# Shaping a nanobody against a VapC ribonuclease

The starting design is a 125-residue nanobody that lays its CDR3 loop across a largely helical surface of its target, a VapC toxin family PIN domain ribonuclease from Acidobacteriota. All structures and binding outcomes here are computed, not measured.

Target sequence: MSKWVLDSSAILAALQGEPGAERVEAVIGNSQASAVNIAEVFTKLAEAGQLNKHVLDDFYSLGIEIIDFDTDQARKTAELRPVTKHLGLSLGDRSCLALAMLTKATAVTADGAWKKITFCKVDVIR

Starting nanobody: DVQLVESGGGSVQAGGSLRLSCAASGKTSSLKVMGWFRQAPGKEREGVAAGSRKTGSTYYADSVKGRFTVSLDNAENTVYLQMNSLKPEDTALYYCAARPGLLPALLTPSNADYWGQGTQVTVSS

Predicted structure:
Amino acid sequence: MSKWVLDSSAILAALQGEPGAERVEAVIGNSQASAVNIAEVFTKLAEAGQLNKHVLDDFYSLGIEIIDFDTDQARKTAELRPVTKHLGLSLGDRSCLALAMLTKATAVTADGAWKKITFCKVDVIR
Amino acid sequence: DVQLVESGGGSVQAGGSLRLSCAASGKTSSLKVMGWFRQAPGKEREGVAAGSRKTGSTYYADSVKGRFTVSLDNAENTVYLQMNSLKPEDTALYYCAARPGLLPALLTPSNADYWGQGTQVTVSS
């Protein structure tokens, strides 16, 4: 089981070289990400005209274990809405946290709002 | 800051070989991808080849695949482009470029953080 679950913002920080990217790079080969968060990453690449076979091949070589979004995750994701409403977390954010909770992993994000989360381990990279 | 300096350009006959070098200096530890672009007169700058300092993965444009090889020497902060079986169509100003993000295939003219001055490659028939 991977020790880390990566949020979309953490993955994008590594792809773009944003502040904190090095912390993501250190764990990326021993990490998971929800397919929901991967869809967000690929959406950003598509919006920039960069979602092509070469980029996808490079991306898959990073070693992130992509986890299909199932019914147990869907329910946990929904259950997180009341306790995260004050932080403004998206469906994708809660999908990452749900996976981290279900796998007892640390969630990795670039979003400082996650520092207030107490129901699972969170590593805010910047 | 980071500075990139290319060398190794020149003139050769078709079928010949050249090796370009690009040395990075300054705050180079953040650079993850280094690569090469080229621009022929009257044409847009196009990607040629790139490599990852972290993963070893590489990217090649279809027009040079099998003929050009990109390699990196991380100890010297240098990227190389070995160009074999050169054609007149390869004549261009070759630029070194770099960015701090992962994935060689993401290196584009609009997202490269650093550029060299360029070195001319001329291939005569």

Numbering is sequential along each chain, without an antibody scheme. In CDR3, L102 shares a backbone hydrogen bond with target A14, and L103 nestles among target L15, D58, F59 and L62. Binder R99 and P100 meet the target's L15 to G17 stretch, while P104, A105 and L106 run past target D58 and V55 toward Q50. In CDR1, K32 forms salt bridges with target E22 and E25, and in CDR2, Y59 rests on target H54.

## CDR3 and the target's A14 to G17 stretch

With G101->S, predicted binding drops sharply from that of the starting design. The glycine only grazes target A14 through G17, yet the serine mutant has no reliable placement on the target. The loop may need a backbone shape or a close approach that only glycine allows.

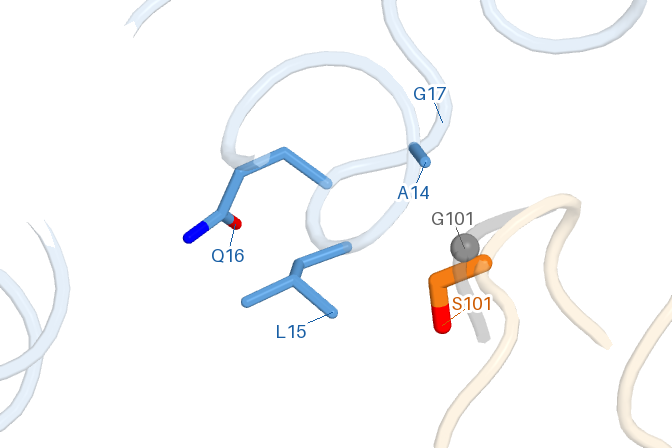
G101->S beside target A14 to G17, with the old residue gray, the new one orange and target residues blue. Dashes in these pictures mark polar contacts in a single prediction; the text goes by what most predictions agree on, which may be fewer bonds.

Relative to the starting design, S57->N/Y59->G/G101->R seems to strongly disfavor the modelled complex. No dependable pose emerges. Glycine removes the ring that lay on target H54, and arginine may crowd the target near G17, but their effects cannot be separated.

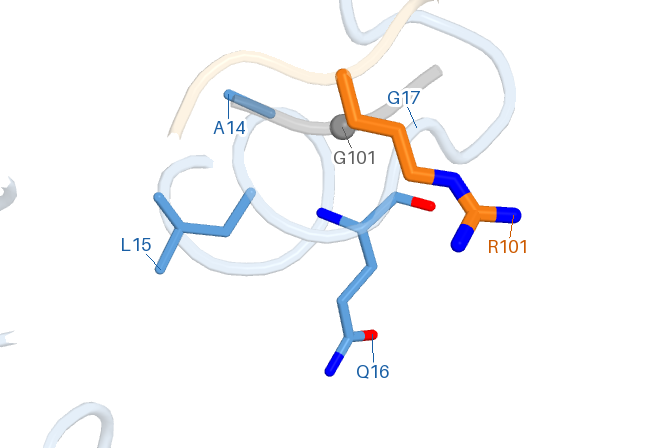
G101->R with target A14, L15, Q16 and G17.

The G101->S/L102->T/L103->I mutant is expected to bind far less tightly than the starting design. It replaces both leucines that meet target L62, and its placement is uncertain. Because G101->S is so damaging alone, this says little about the leucines.

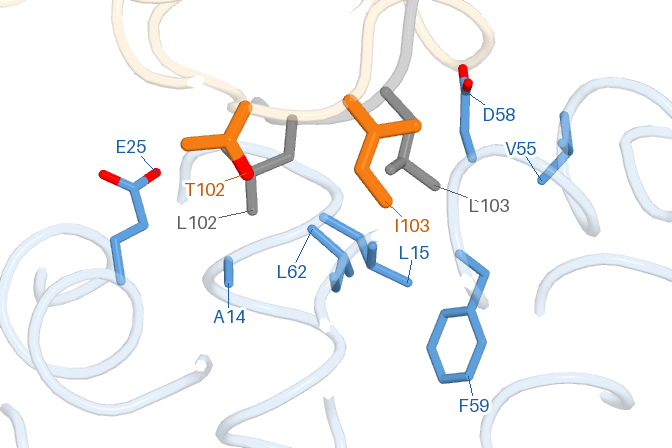
L103->I and L102->T near target A14, L15, F59 and L62.

The S30->V/S57->D/L103->P combination greatly decreases predicted affinity, leaving no credible pose. Proline removes a well-packed leucine and restricts the backbone, while aspartate brings a like charge near target D58. Either could contribute, as could replacing S30, which skims target E22.

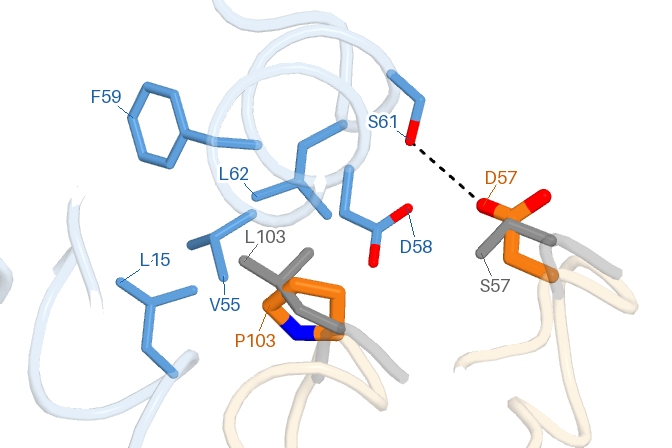
L103->P and S57->D near target L15, D58, F59 and L62.

P100->R improves predicted binding and is carried forward. Proline rested on target G17, whereas arginine only brushes target G17 and E25, and binder K54 now settles against that glutamate. A freer backbone or added positive charge near an acidic residue may explain the gain.

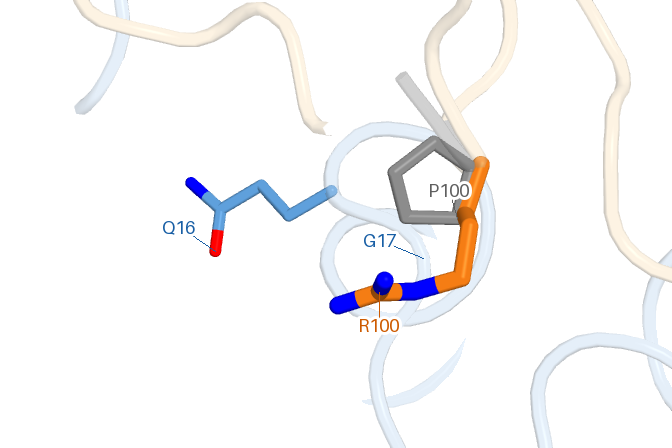
P100->R beside target Q16 and G17.

Given S57->P/G101->S/L102->I, computed binding falls far below the best design so far. The mutant cannot be placed reliably. Isoleucine branches close to the backbone and might disturb the hydrogen bond to target A14, though the serine at 101 could account for the loss alone.

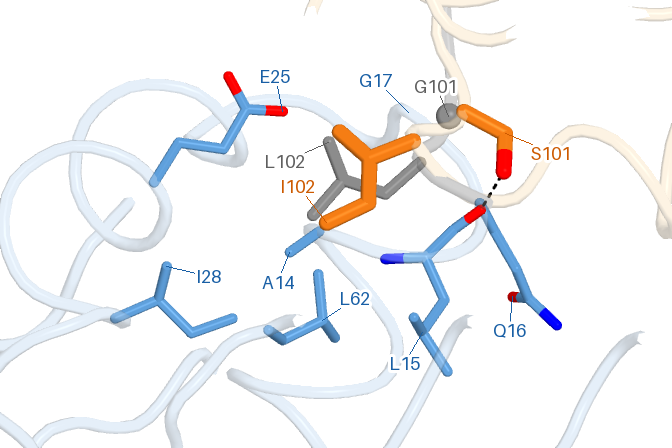
L102->I and G101->S near target A14 to G17, E25 and L62.

## Around target E25, Q50 and D58

Against the best design so far, K32->H/R99->I/A105->G appears to disfavor the predicted complex. Histidine trades the salt bridge with target E25 for a hydrogen bond, isoleucine loses the bond to the target's L15 backbone, and glycine gives up packing on target H54 and V55 and the bond to target D58. Binder S57 gains a hydrogen bond to that aspartate, but L102 loses its backbone bond to target A14, suggesting a loosened loop.

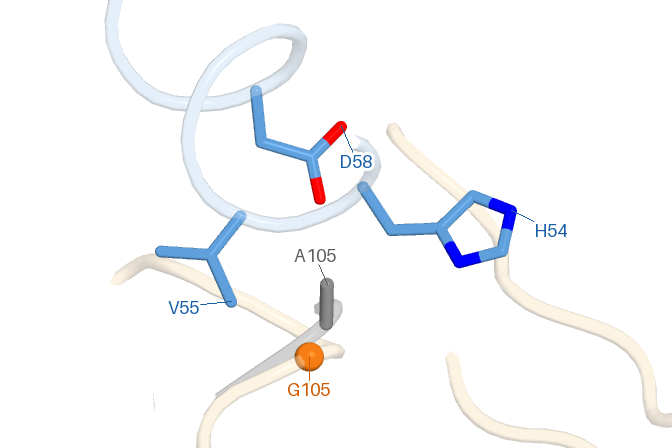
A105->G with target H54, V55 and D58.

The S57->N/P104->V/T108->L/S110->E mutant is predicted to bind more tightly, and all four changes are kept. Asparagine hydrogen-bonds to target D58 and S61, which the shorter serine hardly reached. Valine, unlike proline, has a backbone NH, which probably explains its new bond to target D58. Leucine lies against target Q50, and glutamate just reaches it.

Binder A105 also gains packing on target D58, while K54 and Y59 lose theirs on target E25 and H54. No single change can take the credit.

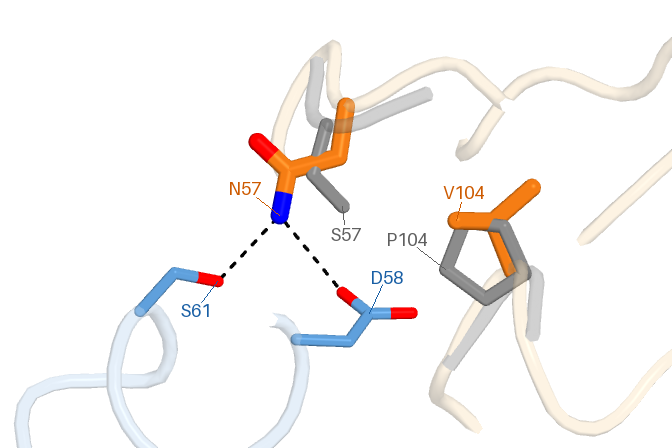
S57->N and P104->V beside target D58 and S61.

Introducing N57->H/G101->S/L102->D/L108->H greatly decreases modelled affinity, and no convincing pose remains. Besides losing the glycine, the mutant puts an acid where leucine lay against target E25 and L62, plausibly inviting repulsion. It also replaces the residues that had just engaged target S61 and Q50.

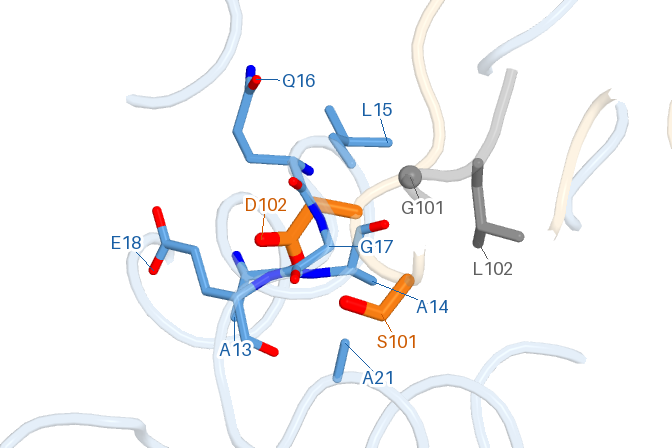
L102->D and G101->S, laid onto the earlier design's pose, near target A13 to E18 and A21.

R99->T/G101->D/L108->I/E110->R severely weakens predicted binding. With no trustworthy pose, the new contacts are unknown. Aspartate at 101, close to target A14 through G17, is a likely cause, since even serine is poorly tolerated there.

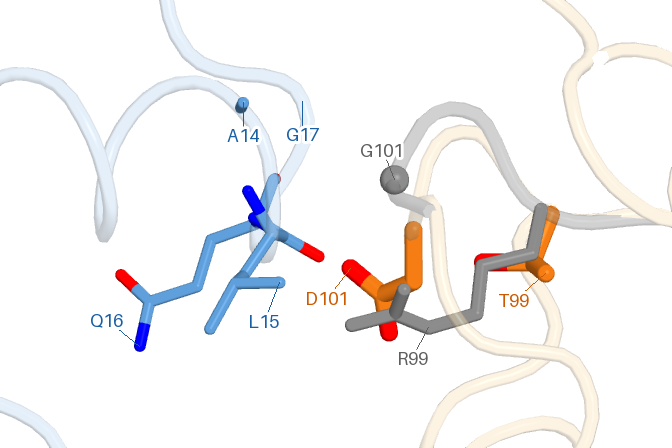
G101->D and R99->T with target A14 to G17.

## The patch at target L15, I28 and L62

With K32->Y/L102->F/L106->I, predicted binding drops steeply. Phenylalanine reaches target I28 and adds a backbone bond to target L15, but neighboring L103 comes away from target F59 and L62. Tyrosine forfeits the salt bridge to target E25, although binder K54 forms one, and isoleucine loses target V55. The larger ring at 102 may make its contacts at its neighbor's expense.

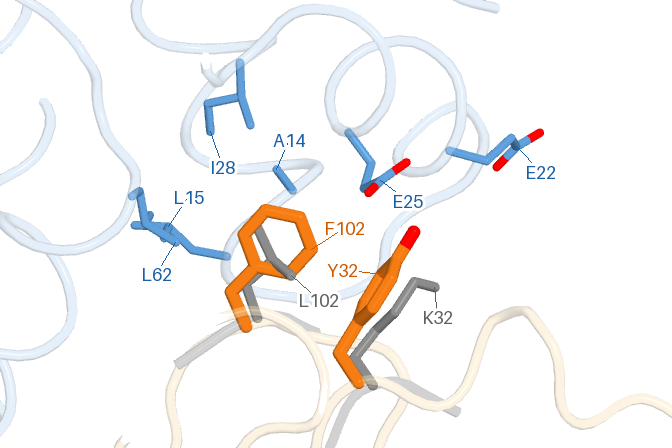
L102->F and K32->Y near target A14, E25, I28 and L62.

Relative to the best design so far, K54->W/L103->V/V104->I/L106->H seems to heavily disfavor the computed complex. Valine meets target L15 and V55 but falls short of target D58, F59 and L62. Histidine exchanges target V55 for hydrogen bonds to target G49 and N52, and binder A105 leaves target H54 and V55. Tryptophan does lie on target E25 and I28, and isoleucine keeps the backbone bond to target D58, so lost CDR3 packing is the likelier explanation.

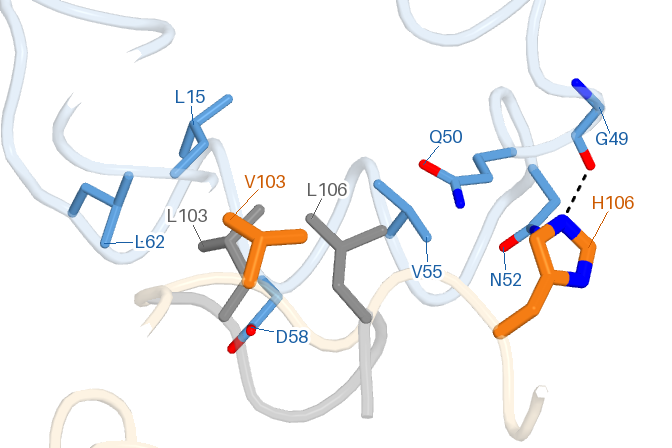
L103->V and L106->H near target L15, Q50, N52, V55 and L62.

The N57->G/R100->T/L102->R/A105->N mutant is expected to bind much less tightly. It finds no settled pose. Glycine removes the amide that bonded to target D58 and S61, while larger, polar side chains at 102 and 105 probably suit target L62 and V55 poorly.

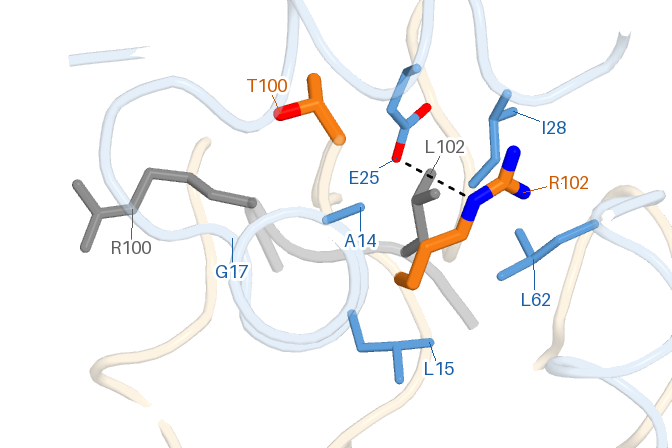
L102->R and R100->T near target A14, G17, E25 and L62.

The K54->F/L107->F/D113->N combination increases predicted affinity and becomes the best design so far. Lysine 54 hydrogen-bonded to the target's E25 backbone, whereas phenylalanine spreads over target E25, I28 and L62. Binder R100 also gains a bond to the target's G17 backbone. Covering nonpolar surface is a plausible cause, but positions 107 and 113, without lasting target contact before or after, could contribute indirectly.

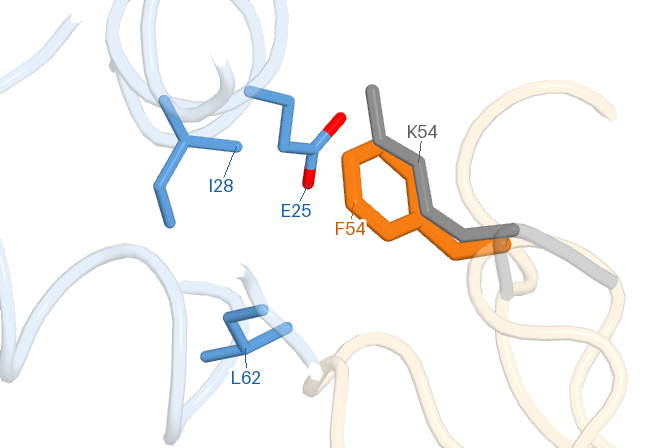
K54->F with target E25, I28 and L62.

## The target backbone at L15 and G17

N57->S/R99->T/G101->N/L102->R drastically weakens modelled binding. The mutant has no reliable placement. It shortens the side chain that reached target D58 and S61 and adds bulk and charge beside target A14 to G17, where crowding may unseat the loop.

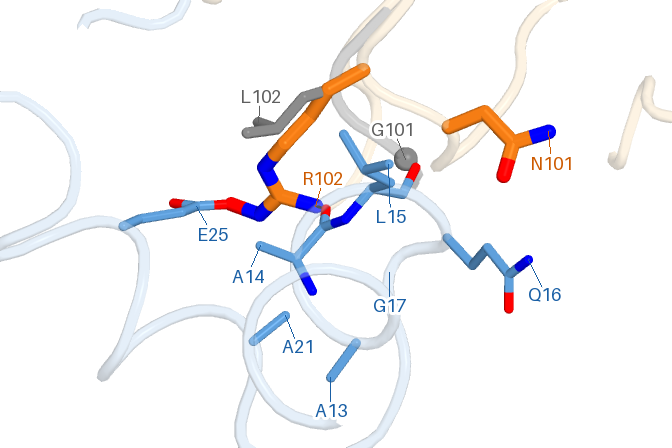
L102->R and G101->N near target A13 to G17, A21 and E25.

Given R99->T alone, predicted binding stays about level, and arginine is retained. Threonine loses the hydrogen bond to the target's L15 backbone and makes no persistent contact in its place. That bond apparently contributes little, so the earlier losses involving R99->T probably arise from the accompanying changes.

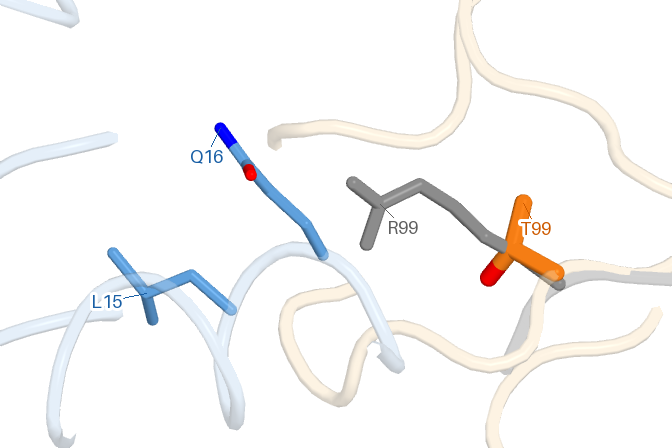
R99->T beside target L15 and Q16.

Compared with the best design so far, R100->Y/G101->N/V104->T/L108->K appears to strongly disfavor the predicted complex. No clear pose is found. The changes replace residues that bonded to target G17 and D58 and rested on target Q50, but losing G101 may again be enough.

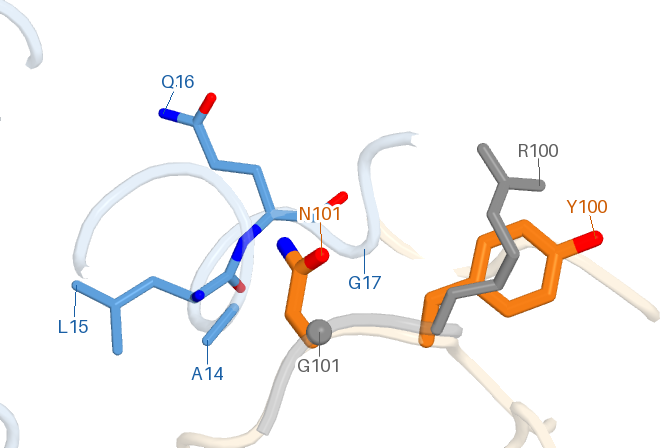
G101->N and R100->Y with target A14 to G17.

## The whole interface

The best design overall carries K54->F/S57->N/P100->R/P104->V/L107->F/T108->L/S110->E/D113->N. It is predicted to bind far better than the starting design, with a confidently modelled interface.

Final nanobody: DVQLVESGGGSVQAGGSLRLSCAASGKTSSLKVMGWFRQAPGKEREGVAAGSRFTGNTYYADSVKGRFTVSLDNAENTVYLQMNSLKPEDTALYYCAARRGLLVALFLPENANYWGQGTQVTVSS

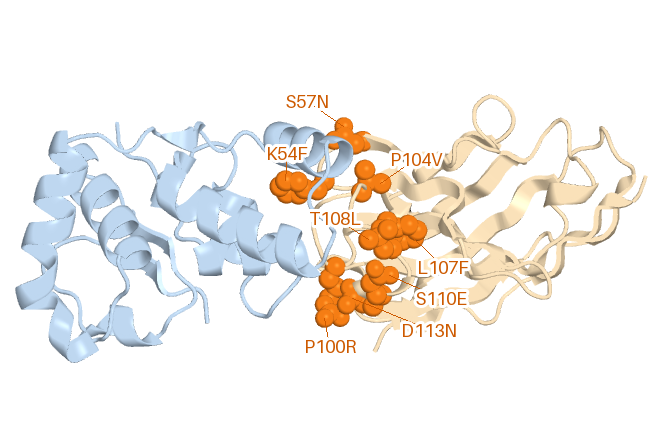
The final complex, with the target pale blue, the binder pale orange and side chains that differ from the start as orange spheres.

The predictions favor a CDR3 with glycine at 101, leucines at 102 and 103 against target A14, L15, F59 and L62, and alanine at 105 and leucine at 106 against target V55. Every mutant lacking G101 fares far worse, although only serine is tested alone. The evidence for the other four positions comes entirely from combined changes.

Around this core, the predictions favor arginine over proline at 100. As parts of improved combinations, they also favor phenylalanine at 54 over target I28 and L62, asparagine at 57 and a free backbone NH at 104 toward target D58, and leucine at 108 on target Q50. Lysine 32 keeps its salt bridge to target E25, while position 99 tolerates threonine. The changes to avoid are a side chain at 101, charge or extra bulk at 102, and shortening or reshaping the leucines at 103 and 106.